Recognition of a helical face of a bacterial DUF3658 protein by a minibinder

The site on this bacterial DUF3658 domain-containing protein posed a problem of mixed chemistry. Its helices exposed leucine, methionine and a flat stretch rich in alanine, bordered by glutamate, lysine and arginine. A binder had to cover the nonpolar surface closely while accommodating charges of both signs at its edge.

Target sequence: MERNTAEDIFAACERALANLMEAEIAIAQISDPVERAELMKALLSSLAEITAGVRASALRQYPDIHPPEPHGAPDTTIVEEDVAIVSQLTTIDITAIDKALLAECASSWQKVARVVGDALHSSSPNLKKVPVGYYAQRIIALVELGKLESQGNLHYIRSSEVRLPNDSKSAA

Starting minibinder, 75 residues: MKRLRKSKHSGISGEELLELLRKLGFPLSPDDTADDFVELSSPRTLISILSIGDVYVFVYRVDDKFDVYIYIYED

This is the structural model for those sequences.
Amino acid sequence: MERNTAEDIFAACERALANLMEAEIAIAQISDPVERAELMKALLSSLAEITAGVRASALRQYPDIHPPEPHGAPDTTIVEEDVAIVSQLTTIDITAIDKALLAECASSWQKVARVVGDALHSSSPNLKKVPVGYYAQRIIALVELGKLESQGNLHYIRSSEVRLPNDSKSAA
Amino acid sequence: MKRLRKSKHSGISGEELLELLRKLGFPLSPDDTADDFVELSSPRTLISILSIGDVYVFVYRVDDKFDVYIYIYED
């Protein structure tokens, strides 16, 4: 297939997989264990067909569209020792973290790990105690709000990039 | 043209899952446990997706057992 067709297939599969994660969360709320199990098996099959049957066909022809997934726990993980710190953050604290993150961003692509590290070092002493995983979660939130553009898997800050949104668009 | 081979393993133990992953070529250390392949979320359980080369593995944990789907591209 042509490269631009493979890129379109990949992008459509990524959107579909993200939406199916919402369905997984909803299915897990079903109280009837037989119904829950039946729907979860159907969902698992659907995820497998999209990932291995469709998305993989594009990636096998153009492997550089999506680099290999990293191993280990996501960088967005909050360990048990840090849960209390995160749960006590006020709206003022969260706004300060978001502002520190945005202040380190530019219009060019930057590794999320660098943005998070620089924001943490520039933060006030009480916010330096906030775990890296929470700063990484705030990057995801800023992307969802349209404050940042992203590429790569944001759960792995060494394998993802962000930039400030560009208001100009290429002619289509 | 490569063929896509599919297999399913329902209700397998953690040790059986590790053996399957090892046979499929995943680089496992002696310290790895089956629980390392469970993603936590709200409501606490997600489907885990693992891949190596032409092999795709989908893992769903129910209590102490695992449901596993394996998709392999073969020549």

The starting binder laid its third and fourth strands against the helices. Its Tyr56, Phe58, Tyr60, Tyr69, Tyr71 and Tyr73 covered the target from Met40 to Arg60, while a loop bearing Leu46 and Ile47 reached target Glu24. Binder Lys6 and Asp54 formed salt bridges with target Glu49 and Arg60, respectively.

All structures and effects on binding described here were computed rather than measured, and they may be mistaken. Each mutant was made from, and compared with, the best design up to that point, called the reference.

1. Binder Tyr73, on the fourth strand, was changed to Phe, and predicted affinity fell. The tyrosine had lain against target Ala52, Ala56 and Arg60 and formed a hydrogen bond to the backbone of Ala52. The mutant could not be placed reliably on the target, so its contacts were unknown. Since phenylalanine keeps the ring and lacks only the hydroxyl, loss of the hydrogen bond was the likely cause.

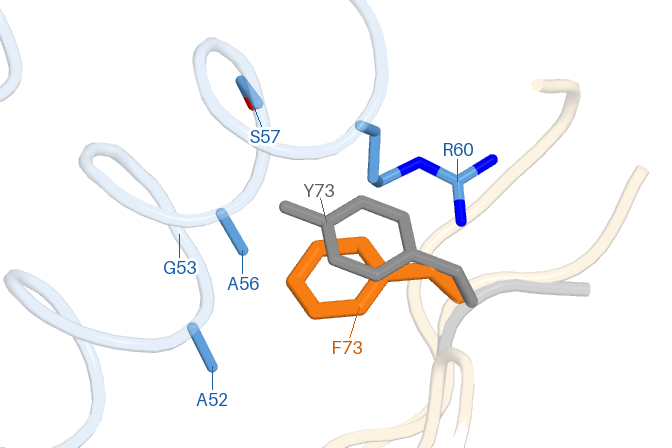
Binder Tyr73 to Phe, with the old side chain in gray, the new one in orange, and target residues including Ala52, Ala56 and Arg60 in blue. These views use one predicted model apiece and draw its polar contacts as dashes; a bond that most other predictions lack is treated as absent in the text.

2. The mutation of Ile47 to Leu, in the binder loop, was predicted to destabilize the complex. Isoleucine had nestled against target Glu24, Leu43, Leu44 and Leu47, with its backbone hydrogen-bonded to Glu24. No dependable arrangement emerged for the mutant. The two side chains are isomers that branch at different carbons, which suggested that this leucine-rich patch was sensitive to shape as well as hydrophobicity.

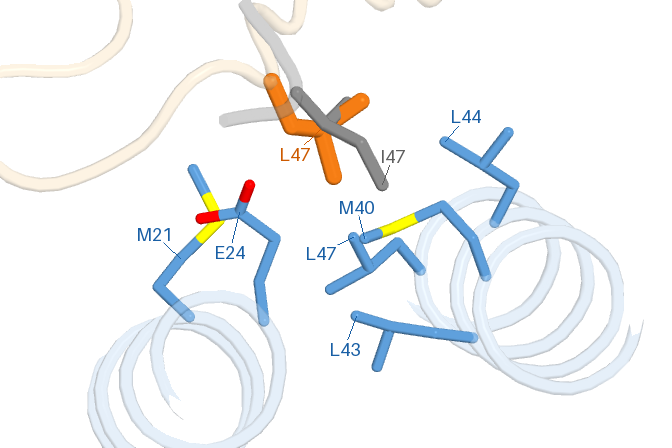
Binder Ile47 to Leu, beside target Glu24, Leu43, Leu44 and Leu47.

3. Lys6 to Tyr on the binder's first strand was combined with Tyr71 to Asn and Tyr73 to Leu on the fourth. Together they were predicted to diminish binding. In the reference, target Glu49 had received a salt bridge from Lys6 and a hydrogen bond from Tyr71, whose ring also covered target Ala48 and Ala52. The mutant, whose placement was uncertain, lacked that positive charge and had smaller side chains in place of both tyrosines. Any of these losses could have mattered.

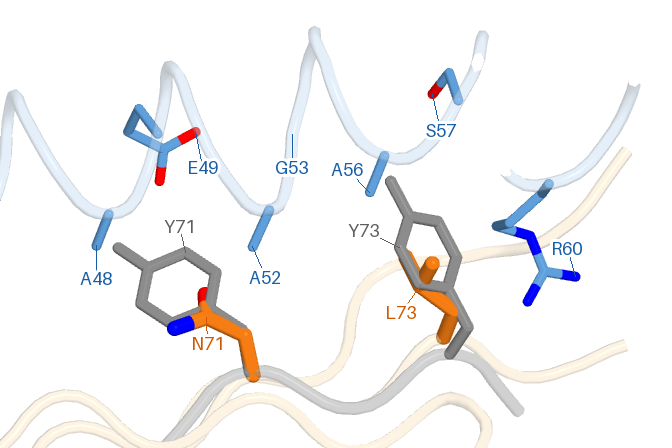
Binder Tyr71 to Asn and Tyr73 to Leu, facing target Ala48, Glu49, Ala52, Ala56 and Arg60.

4. Predicted affinity fell when binder Tyr73 was changed to Asn, and no trustworthy model of the complex resulted. Asparagine can donate a hydrogen bond, but it was probably too short to reach the backbone of target Ala52 as tyrosine had. It also offered no ring to cover target Ala56 and Arg60. Polarity alone appeared insufficient here.

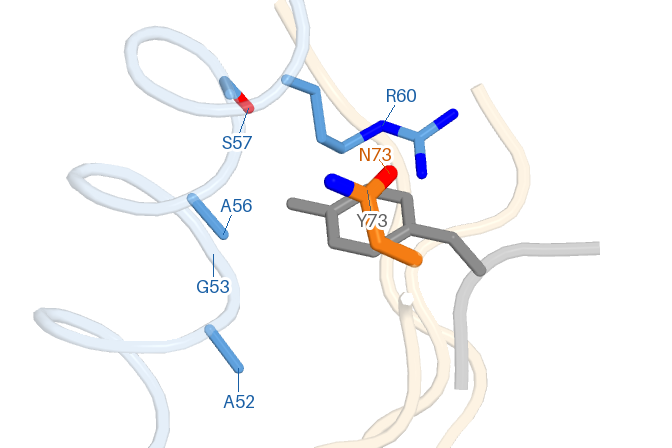
Binder Tyr73 to Asn, near target Ala52, Ala56 and Arg60.

5. A binder carrying Leu4 to Thr on the first strand and Ile47 to Leu in the loop was predicted to form a less stable complex. Leu4 had only grazed target Ala52 and Gly53, whereas Ile47 had been seated among the target's leucines. The new contacts could not be established. The loop mutation had already been unfavorable alone, so the threonine's contribution remained unclear. The starting design stayed the reference.

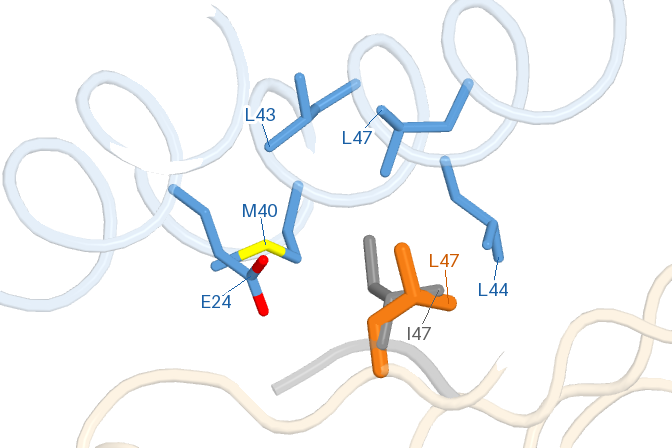
The Ile47 to Leu mutation of this binder, with target Glu24, Met40, Leu43, Leu44 and Leu47.

6. Binder Tyr73 was changed to Trp, and predicted affinity rose. Tryptophan kept the hydrogen bond to the backbone of target Ala52 and the contacts with Ala56 and Arg60, while trading packing on Ala52 for Gly53 and Ser57. Elsewhere, binder Thr45, Ile47 and Tyr56 gained contacts with target Glu24, Met40 and Thr51, respectively. An indole combines a broad face, suited to a helix with small side chains, with an NH donor. The position seemed to need both ring and donor, of which Phe and Asn each supplied only one. This mutant became the reference.

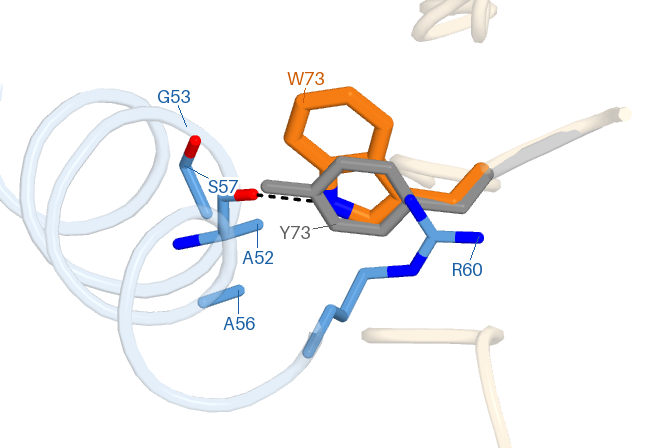
Binder Tyr73 to Trp, against target Ala52, Gly53, Ala56, Ser57 and Arg60.

7. Changing Lys6 to Leu on the binder's first strand was predicted to diminish binding severely. Leucine could not replace the salt bridge to target Glu49, and the mutant had no well-defined position on the target. Exposed ion pairs often contribute little, but this one may have helped align the sheet and compensate a carboxylate partly screened from water.

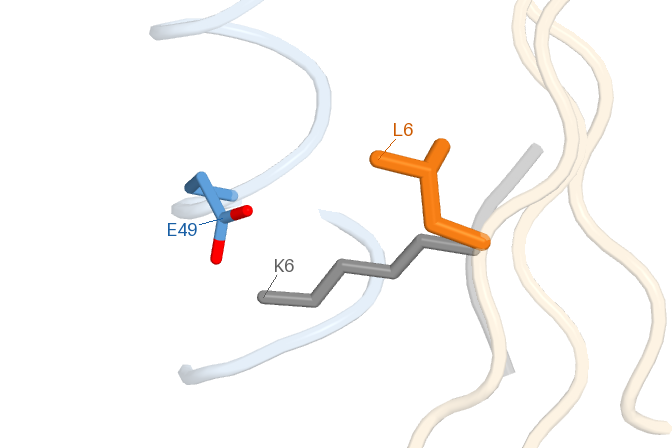
Binder Lys6 to Leu, opposite target Glu49.

8. The loop mutation Ile47 to Leu, now made in the binder containing Trp73, lowered predicted affinity. Leucine still touched target Leu44 and Leu47 but lost Glu24, Met40 and Leu43, along with the backbone hydrogen bond to Glu24. The binder shifted, and although its Trp73 gained packing on target Ala52, Thr45 and Leu46 lost their interactions with target Glu24, and Tyr69 left target Ser45. The β-branched isoleucine probably both filled the patch and held the loop in a suitable conformation.

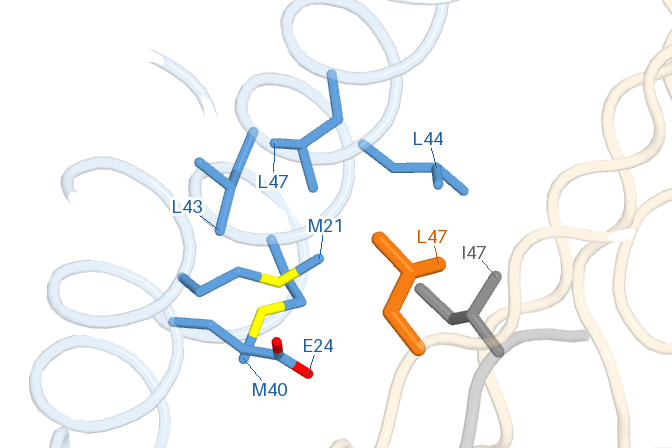
Binder Ile47 to Leu, among target Met21, Glu24, Met40, Leu43, Leu44 and Leu47.

9. Leu4 to Val, on the binder's first strand, was predicted to destabilize the complex. The shorter side chain gave up a glancing contact with target Ala52 and Gly53. Binder Leu46 replaced Thr45 against target Glu24, and Trp73 gained packing on target Ala52. These small rearrangements did not clearly explain the result.

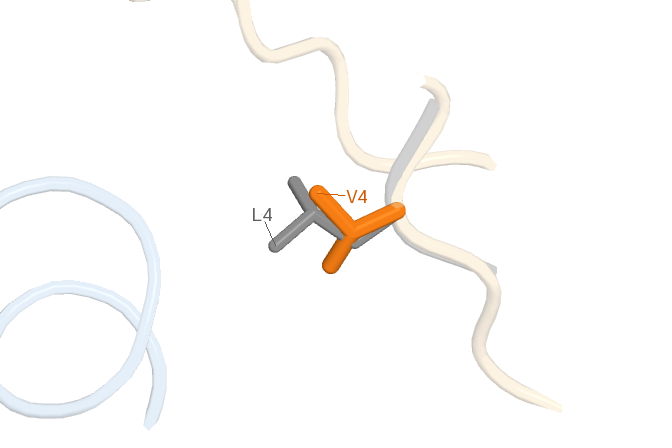
Binder Leu4 to Val, with no target residue near enough to be shown.

10. Mutation of Tyr60 to Asn, on the binder's third strand, was predicted to boost binding. Tyrosine had rested on target Met40, whereas asparagine met target Leu44 as the binder settled into a different position. Removing a bulky ring may have let the sheet sit more comfortably, although the contacts alone did not establish why. Asn60 joined Trp73 in the reference.

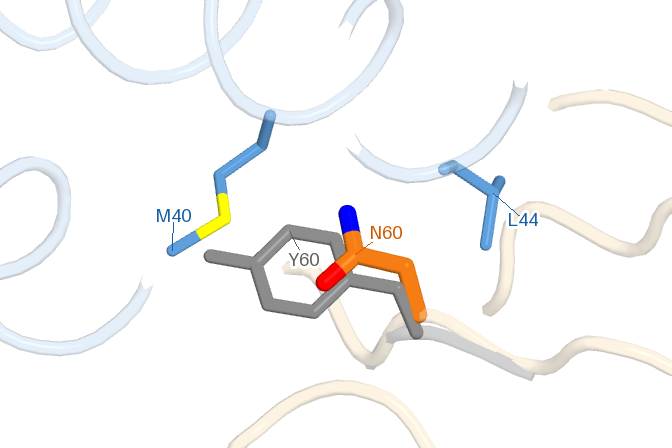
Binder Tyr60 to Asn, next to target Met40 and Leu44.

11. Two binder loop mutations, Pro27 to Lys and Ile47 to Lys, were made together, and predicted affinity fell sharply. Pro27 had made no lasting contact with the target, while Ile47 had occupied the patch formed by target Leu43, Leu44 and Leu47. The mutant could not be positioned with confidence. The cost of taking a charged amine out of water and placing it among leucines was a plausible cause, though losing the proline could also have disturbed the binder's fold.

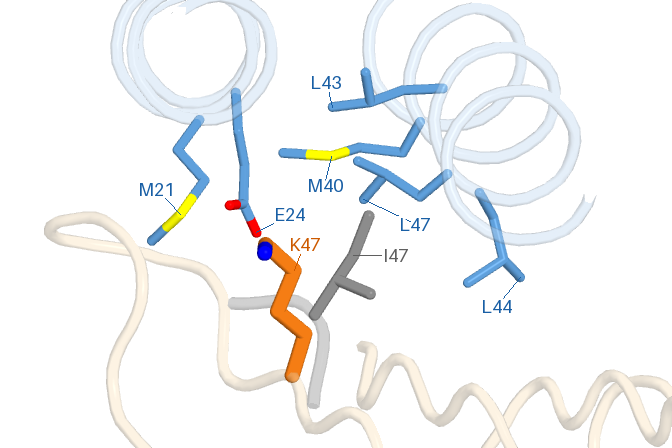
Binder Ile47 to Lys, with target Glu24, Met40, Leu43, Leu44 and Leu47.

12. Ser10 to Asp on the binder's first strand, together with Ser29 to Lys in a loop, was predicted to stabilize the complex. Neither serine had engaged the target consistently. Asp10 now formed a salt bridge with target Lys41, and Lys29 with target Glu104. As the binder moved, its Arg44 paired with target Glu24 and Trp73 touched target Ser57, while Leu46 lost a backbone hydrogen bond to Glu24. Complementary charges around the nonpolar center probably accounted for the gain, but neither mutation was tested alone. Both were carried forward.

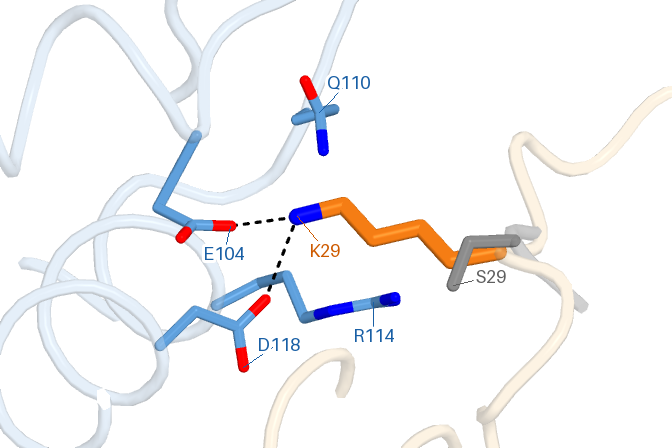
Binder Ser29 to Lys, near target Glu104, Gln110, Arg114 and Asp118.

13. With Tyr71 changed to Glu on the binder's fourth strand, predicted affinity dropped steeply. The tyrosine had covered target Ala48, Glu49 and Ala52 and formed a hydrogen bond to Glu49. No reliable complex was obtained for the mutant. Glutamate presumably failed to cover the alanines and also brought a negative charge close to the target's own carboxylate.

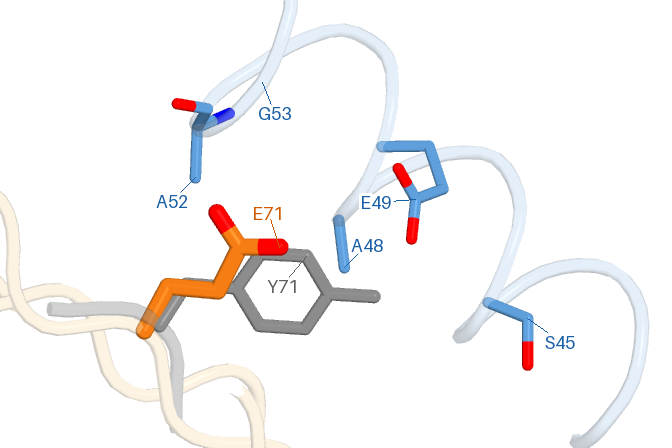
Binder Tyr71 to Glu, over target Ser45, Ala48, Glu49, Ala52 and Gly53.

14. Asp75 to Glu, at the binder's C terminus, left predicted affinity essentially unchanged. Aspartate had only brushed target Arg60, and glutamate found no regular partner. The binder shifted so that its Leu40 met target Trp109 and Glu161, without evident benefit. A chain end could plausibly absorb an extra methylene when the charge stayed the same. The reference kept Asp75.

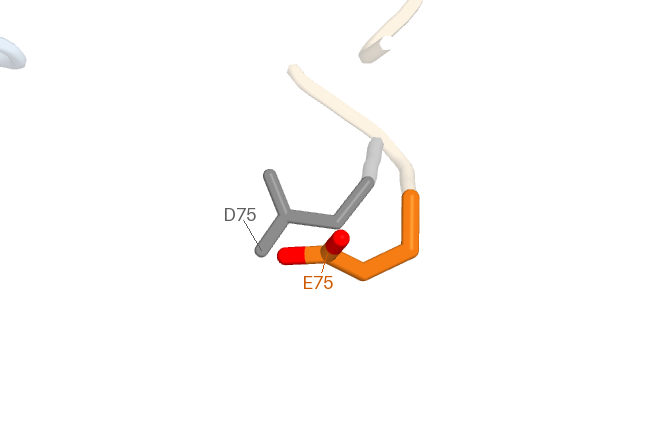
Binder Asp75 to Glu, with no target residue within drawing range.

15. Leu40 to Ser in the binder's second helix was combined with Thr45 to Pro and Leu46 to Phe in the loop, and the set was predicted to boost binding. Leu40 had skimmed target Lys111, Ala113 and Arg114, and serine made no persistent contact. Pro45 rested on target Met21, where threonine had lacked a steady partner, and binder Arg44 also reached that methionine. Leu46 had touched only target Glu24, whereas Phe46 spread across Glu24, Ile25, Ala28 and Met40 and regained the backbone hydrogen bond to Glu24. Binder Trp73 lost its contact with target Ser57. Wider nonpolar burial and a stiffer loop were reasonable explanations, although the three effects could not be separated. All three mutations were kept.

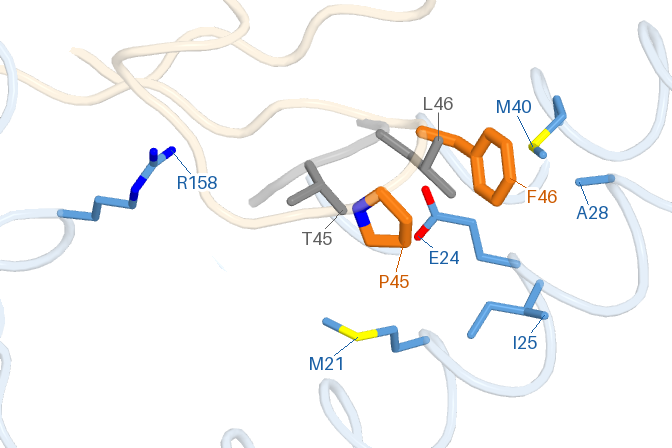
Binder Thr45 to Pro and Leu46 to Phe, with target Met21, Glu24, Ile25, Ala28, Met40 and Arg158.

The best design overall was mutant 15, whose predicted binding was far better than that of the starting binder. It carried Ser10 to Asp, Ser29 to Lys, Leu40 to Ser, Thr45 to Pro, Leu46 to Phe, Tyr60 to Asn and Tyr73 to Trp.

Final sequence: MKRLRKSKHDGISGEELLELLRKLGFPLKPDDTADDFVESSSPRPFISILSIGDVYVFVNRVDDKFDVYIYIWED

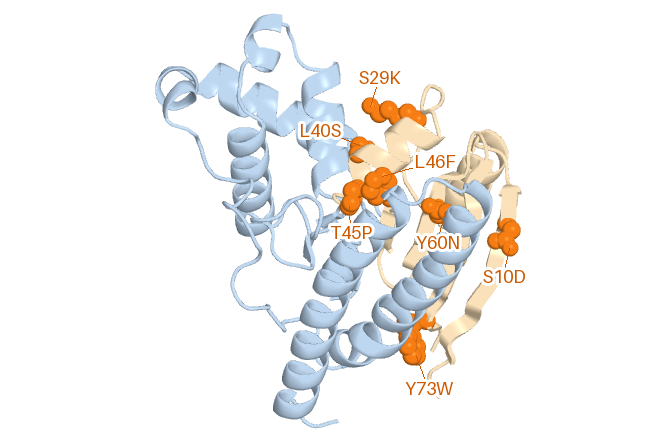
The whole final complex, with the target in pale blue, the binder in pale orange, and side chains that differ from the start as orange spheres.

Against this target, the predictions favored an aromatic sheet over the alanine-rich helix. Binder position 73 did best with a large ring able to donate a hydrogen bond to the backbone of target Ala52, and Tyr71 similarly combined packing with a bond to target Glu49. Binder Tyr56, Phe58 and Tyr69 completed this face but were never varied. At position 60, the smaller Asn was preferred to Tyr.

In the binder loop, the predictions favored Ile47 against the target's leucines, and Pro45 and Phe46, introduced along with Ser40, over the neighboring surface around target Met21 and Ile25. At the rim they favored opposite charges: binder Lys6 facing target Glu49 and, on less direct evidence, Asp10 facing target Lys41. Binder Arg44 also paired with target Glu24, and Asp54 and Asp75 with target Arg60, whereas the Lys29 bridge was not among the final contacts. The changes to avoid, by the same predictions, were removing the ring or the donor at binder position 73, placing an acid at 71, replacing Lys6 with a nonpolar residue, shortening Leu4 to Val, and altering the branching, or probably the charge, at 47.